Redesigning a nanobody against a Halomonas Panacea domain protein

The surface covered by the binder in this run was a largely helical patch, mixing hydrophobic and polar side chains, on an antitoxin SocA-like Panacea domain-containing protein from Halomonas. Every structure here, like every gain, loss or tie, was computed rather than measured.

Target sequence: MANVLNIANYLLAKAAASEGERAKLSNLKLQKLLYYVQGFHAVLLKRPAFDDRIEAWMHGPVIPTVYHHYKDHGNAQIPAIMPLEEVEIDEETAELVDEVFNVYAQHSAWHLRNLTHEEDPWINRFDANSGSSEIKLEDLEAFFPSLLE

Starting nanobody (VHH): QVQLQESGGGTVQPGGSLKLSCSAAPEITSSISAMGWFRQAPGQEREFVAGIFRIRSVTYYADSVKGRFTISRDNAMNAVYLQMNSVKAEDTAVYYCAAQLLITGIGRPGAYDYWGQGTQVTVSS

This is the structural model for those sequences.
């Protein structure tokens, strides 16, 4: 199981080597990519990619520890701080992150946000009156197989 | 103009084999998340046959073809293939290739952003 910030650094390094929309990795977009990484990792690799809590916020799923780590960037692009080969991440997880990045990073942060609003993990956990609650691993395990059917 | 192009259709005897191919235009290949095959017989709605995802090459098959048909792809998602074995009369249809840009459901026609023009497969003795 990788540290969530290692996965974030891996995604940022991938974005730095990319062009177009894939290169535009804001804090909002990073949160969506990490959410999709965790969901596919759980159902395809049968284990979570990270232990950190995911919450349903107004603009979709968020990993609060990662959000606050990068909050000083506001809505600007987050720069990579290390090359891909220096990120501590196991090979199997890295391959999955590569594939998820290829599919999802081509979309804007707002497009990904809207996509998550149509998915059960966010729908079932978001409450506009009381704020956010946790999107649990079992919520991802219940939903993500349907994307593959 | 043409974003997906099917080939390989034709006439085959019951119990025989046929391989369909679909090529994607270069300008869309990096954006494709999944590709699928659908078919439509006269008077019927278009039905899902098989699909394959870019992520880990996960495959999914309609119950009616499971064990007889195999979907595969090249690494770049430039092309997808449908190997049809042990064909039956009920496999007679126009076969359509389709591609998704977002992963929203492999078996749902409405989830697909691009469609080929179709290739006829006829199973007859």

Numbering runs sequentially along each chain, not by an antibody scheme. Each trial mutated the best binder so far, called the reference. The first reference, the starting nanobody, could not be placed reliably on the target.

Trial 1 made R54G/I55Y in CDR2, where neither original residue had assignable contacts. With the reference as the baseline, the pair lowered predicted affinity. The binding mode remained uncertain, leaving no structural explanation.

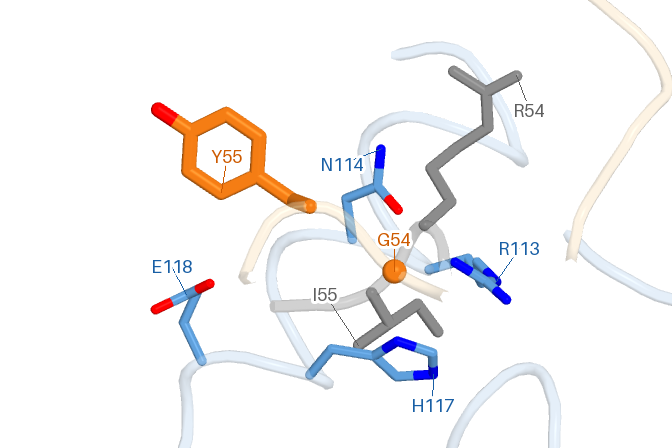
R54G/I55Y superposed near target R113, N114, H117 and E118, with old side chains gray, new ones orange and target residues blue. Each close-up shows one of several predicted models, with close polar atoms joined by dashes; some don't hold up in repeat predictions, and the text doesn't count them.

Trial 2 enlarged three CDR1 and CDR2 residues with no known partners, through S31F/S33Q/F53W. This variant was expected to bind less tightly than the reference. It also lacked a dependable placement.

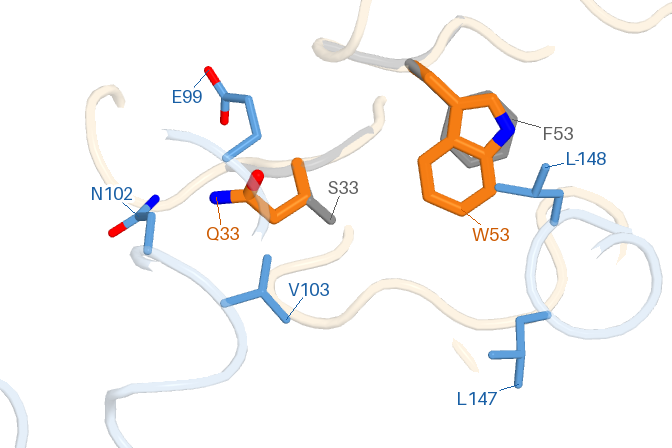
S33Q and F53W superposed near target E99, V103 and L148.

Trial 3, S33H/Y60F/G105L, changed one residue in each CDR of the still unplaced binder. The computed outcome for target engagement was a loss. No trustworthy interface emerged to show why.

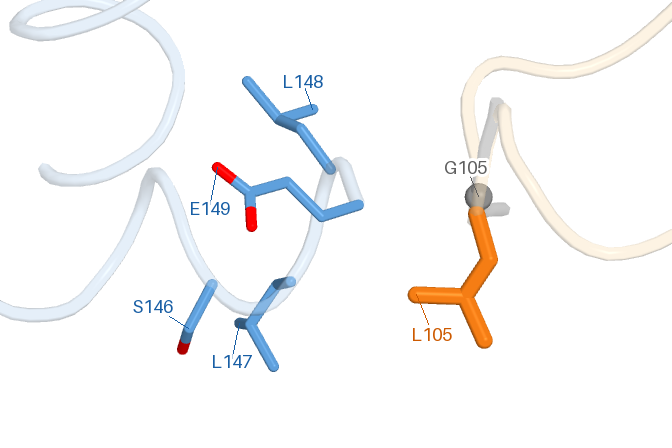
G105L superposed near target S146 to E149.

Trial 4 again spanned all three loops, with S30T/F53L/L102N. In this variant the modelled association was weaker than in the reference, and its geometry was still unresolved.

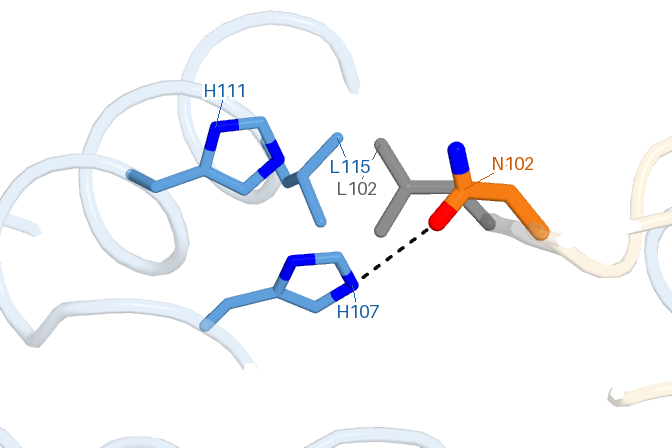
L102N near target H107, H111 and L115.

Trial 5, R56W, exchanged a CDR2 charge of undefined role for a large aromatic ring. Relative to the reference, it was predicted to disfavor complex formation. The tryptophan had no credible contacts to interpret.

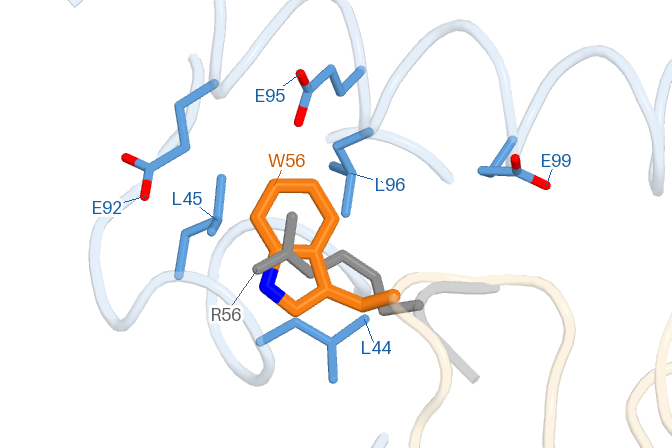
R56W near target L44, L45, E95 and E99.

Trial 6 combined a charge reversal with two new amides, R54E/I55Q/G107N, in CDR2 and CDR3. The predicted effect was a looser hold on the target, again with no settled orientation.

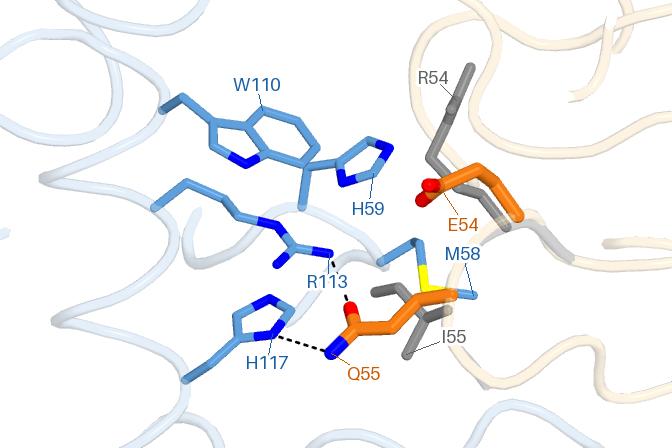
R54E and I55Q superposed near target H59, W110 and R113.

Trial 7, I55T, made one CDR2 side chain smaller and more polar. Against the reference, it reduced computed affinity. Neither model was reliable enough to supply a reason, and the starting sequence stayed in place.

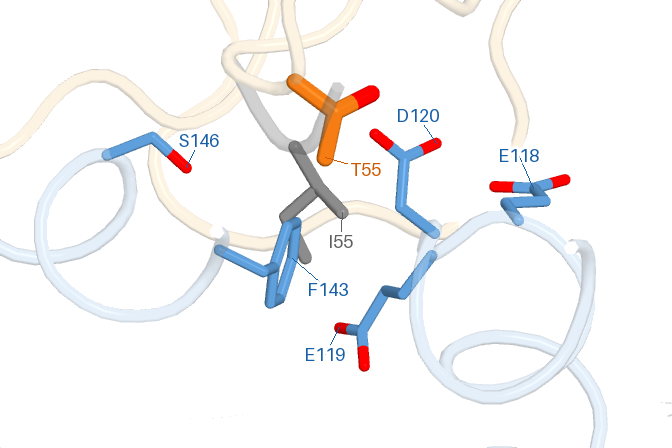
I55T superposed near target E118, E119 and F143.

Trial 8 replaced two small hydroxyl residues without established contacts, through S31R/T104F in CDR1 and CDR3. The variant was expected to bind more tightly, and it became the reference. A credible pose now appeared: binder R31 lay against target Q106 and made a backbone hydrogen bond with it, while binder F104 rested on target L115. The larger side chains may have supplied anchors, though their contributions could not be separated.

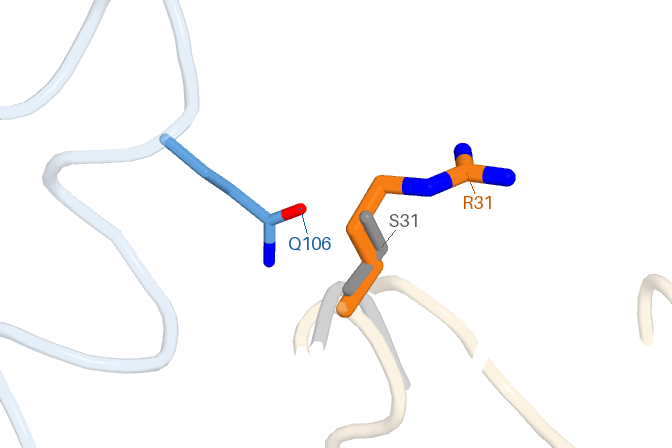
S31R beside target Q106.

Trial 9 made I103L in CDR3, where the isoleucine sat among target F40, V103, Y104 and L147. The predicted outcome was a large loss of engagement. The binder no longer docked convincingly, which suggested that this particular pose depended on the shape of the side chain as well as its hydrophobicity.

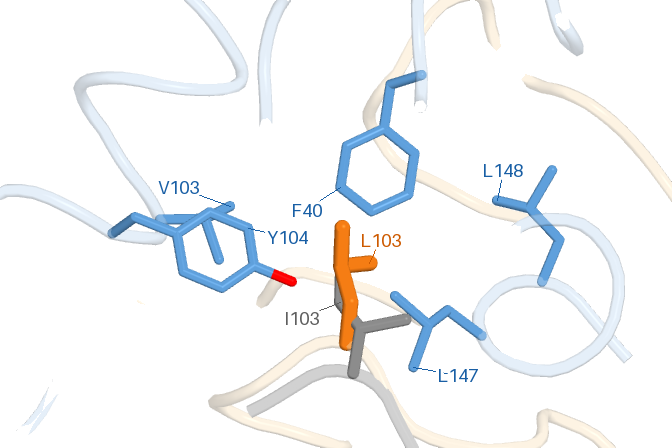
I103L among target F40, V103, Y104 and L147.

Trial 10 was F53Y/R56G/I103L. In CDR2, binder F53 had touched target L148, while binder R56 had formed a salt bridge with target E95, leaned on L96 and made a backbone hydrogen bond to E99. Binder I103 occupied the cluster just described. The modelled association was stronger than in the reference, and all three mutations were carried forward.

The pose had shifted. Binder Y53 now contacted target L44 and L148 and hydrogen bonded to the latter's backbone, binder G56 only grazed target L44 and L45, and binder L103 nestled among target F40, L44, E99 and L148. Elsewhere, binder S33 gained a hydrogen bond to target E99, and binder I55 and V58 met target L45 and L44, respectively. Binder S30 and R31 let go of target R22 and Q106. Since I103L alone had fared so badly, the CDR2 mutations probably permitted a different seating in which leucine fitted.

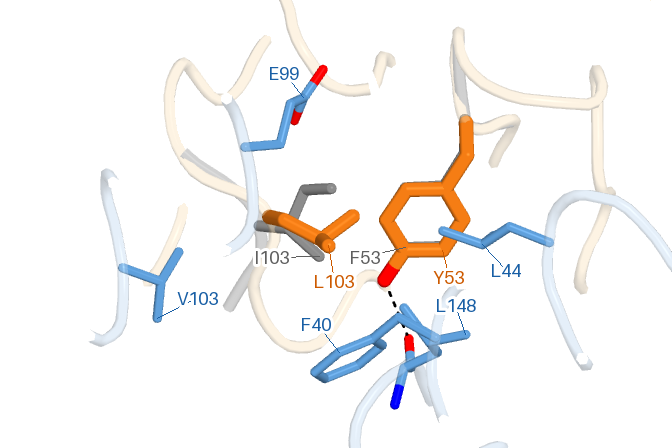
F53Y and I103L superposed near target F40, L44, E99 and L148.

Trial 11 introduced Y53K/I55L/L102W. The tyrosine had bridged target L44 and L148, the isoleucine had covered target L44, L45, L96 and E99, and the CDR3 leucine had lain against target N102 and V103. Relative to the reference, the combination was predicted to disfavor complex formation strongly. No reliable pose survived, perhaps because three packing residues changed shape at once.

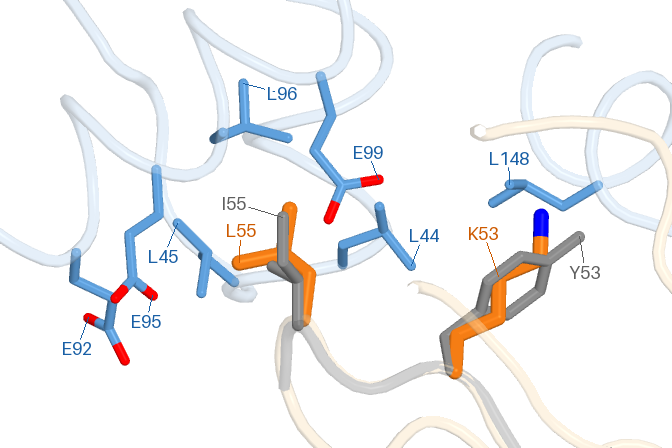
Y53K and I55L superposed near target L44, L45, L96 and L148.

Trial 12 made Y53F/L103N/I106V. Binder Y53 and L103 had shared target L44 and L148, while binder I106 had paired backbones with target L148 and touched E149. The computed hold on the target was far looser, and the placement became uncertain. Removing the tyrosine hydroxyl and putting an amide into a hydrophobic site were both plausible costs.

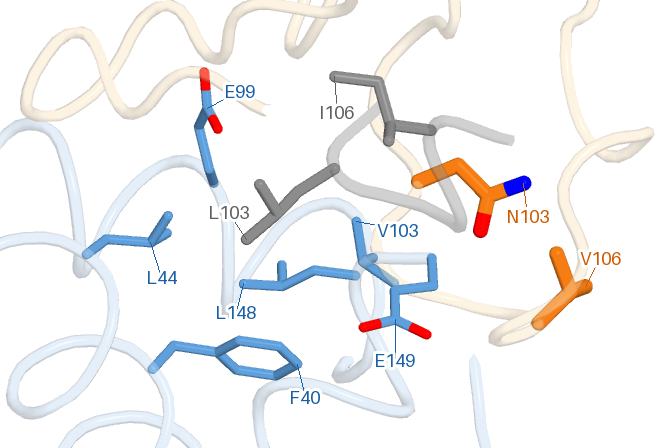
L103N and I106V near target F40, L44, L148 and E149.

Trial 13, A111N, altered a CDR3 residue with no persistent target contact. With the reference as the baseline, it raised predicted affinity greatly and was kept. The asparagine made no lasting contact either, so the interface did not explain the gain. An effect on the loop's own conformation was possible, but only a guess.

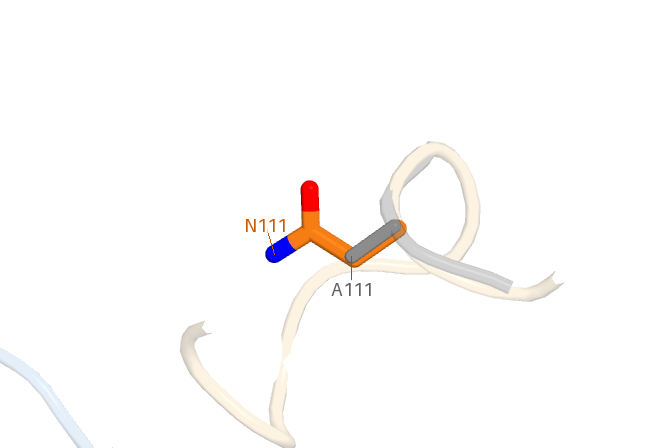
A111N, with no target residue close enough to draw.

Trial 14 made G105I in CDR3, where the glycine had shared a main-chain hydrogen bond with target L147. The variant was expected to bind about as well as the reference and was not adopted. The isoleucine lay along target L147, L148 and E149, but the hydrogen bond was gone, so the new packing may simply have offset that loss.

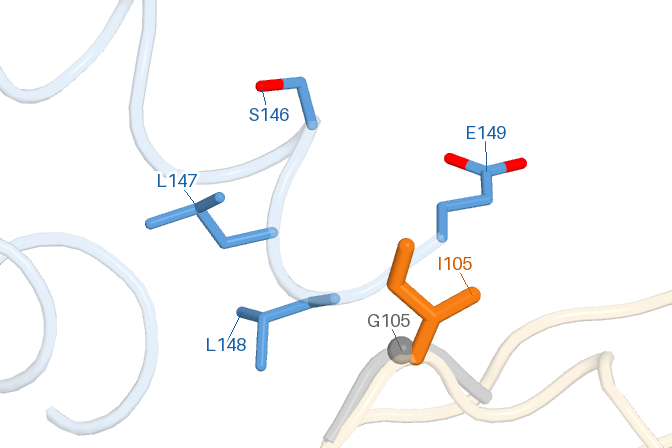
G105I beside target S146 to E149.

Trial 15 stayed in CDR3 with Q100M/G105R/G107S. Binder Q100 had no regular partner on the target, binder G105 bonded to the backbone of target L147, and binder G107 just brushed target E149. The computed outcome was an improvement in engagement, and this became the reference. Binder R105 lay against target L147 and L148, and both it and binder S107 hydrogen bonded to the backbone of target E149. Binder M100 found no consistent contact. The added bonds at the target's acidic end, a natural setting for arginine, probably helped, although no single mutation could be credited.

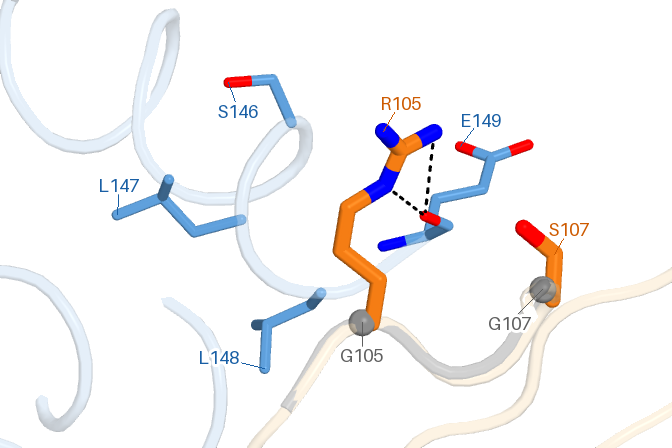
G105R and G107S beside target S146 to E149.

Trial 16, G56V, added a branched side chain where CDR2 skimmed target L44 and L45. In this variant the predicted association was much weaker than in the reference, and the binder could no longer be placed with confidence. Arginine had fitted here in the earlier pose, so the shifted one may have left little room or required a backbone shape that favors glycine.

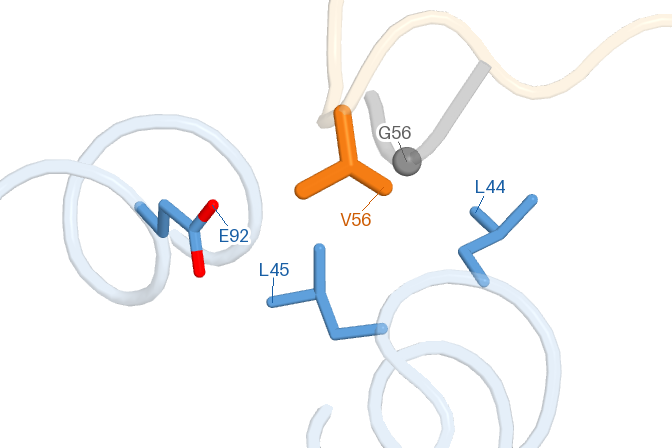
G56V near target L44, L45 and E92.

Trial 17 was V58L/Y60L/L103Y. The valine had touched target L44, the tyrosine target L148 and E149, and the leucine target F40, L44, E99 and L148. Relative to the reference, the modelled complex was heavily disfavored. Its geometry became unreliable. Crowding by the new tyrosine was one possible cause, and disturbed CDR2 packing another.

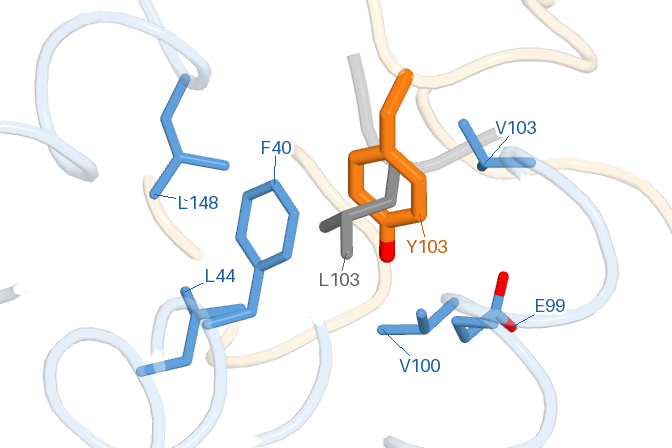
L103Y among target F40, L44, E99 and L148.

Trial 18 made Y60W/L103N/I106R. Binder Y60 and I106 had both engaged target L148 and E149, with binder L103 in its site beside target F40 and L44. The predicted effect was a much looser hold. Binder W60 had no stable contact, and binder N103 scarcely reached target V103, although binder R106 kept the backbone bond to target L148 and lay against L148 and E149. Binder F104 picked up target F40, E99 and Y104, while binder L102 and R105 lost their packing against target V103 and L148, respectively. The phenylalanine apparently took over part of the leucine's site without making up for the combined losses.

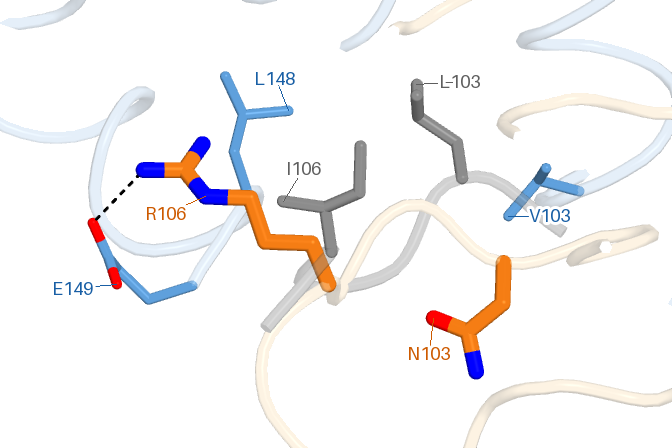
L103N and I106R superposed near target V103, L148 and E149.

The best design overall came from trial 15 and carried S31R/F53Y/R56G/Q100M/I103L/T104F/G105R/G107S/A111N. It had a confidently modelled interface and was predicted to bind far better than the starting nanobody.

Final sequence: QVQLQESGGGTVQPGGSLKLSCSAAPEITSRISAMGWFRQAPGQEREFVAGIYRIGSVTYYADSVKGRFTISRDNAMNAVYLQMNSVKAEDTAVYYCAAMLLLFRISRPGNYDYWGQGTQVTVSS

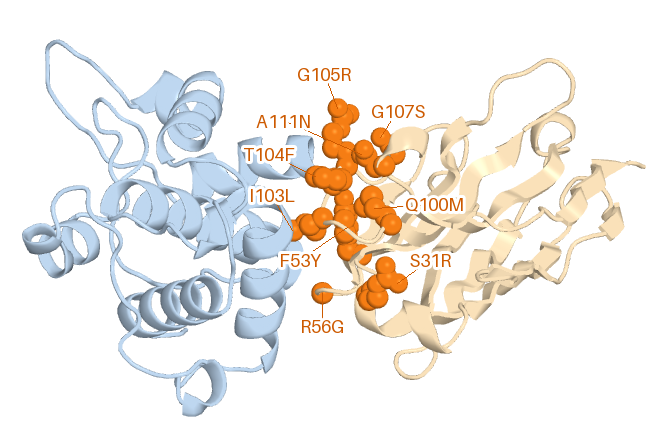
The whole final complex, with the target pale blue, the binder pale orange and side chains that differ from the start as orange spheres.

The predictions favored a binder that covered the target's hydrophobic patch at F40, L44, L45, V103 and L148 with closely fitting side chains. On the binder, that meant leucine at 103, aliphatic residues at 55, 58 and 102, and aromatics at 53, 60 and 104. They also favored hydrogen bonds around this core: from binder S33 to target E99, and from binder Y53, R105, S107 and the main chain of I106 to the backbone of target L148 and E149. Glycine was preferred at binder position 56 in the final pose, as was asparagine at 111, for reasons the contacts did not reveal.

The predictions argued against valine at binder position 56 and against combinations that put asparagine or tyrosine at 103 or reshaped several packing residues together. Even leucine at 103 was favored only alongside its CDR2 partners, so the two loops were best treated as a single binding surface.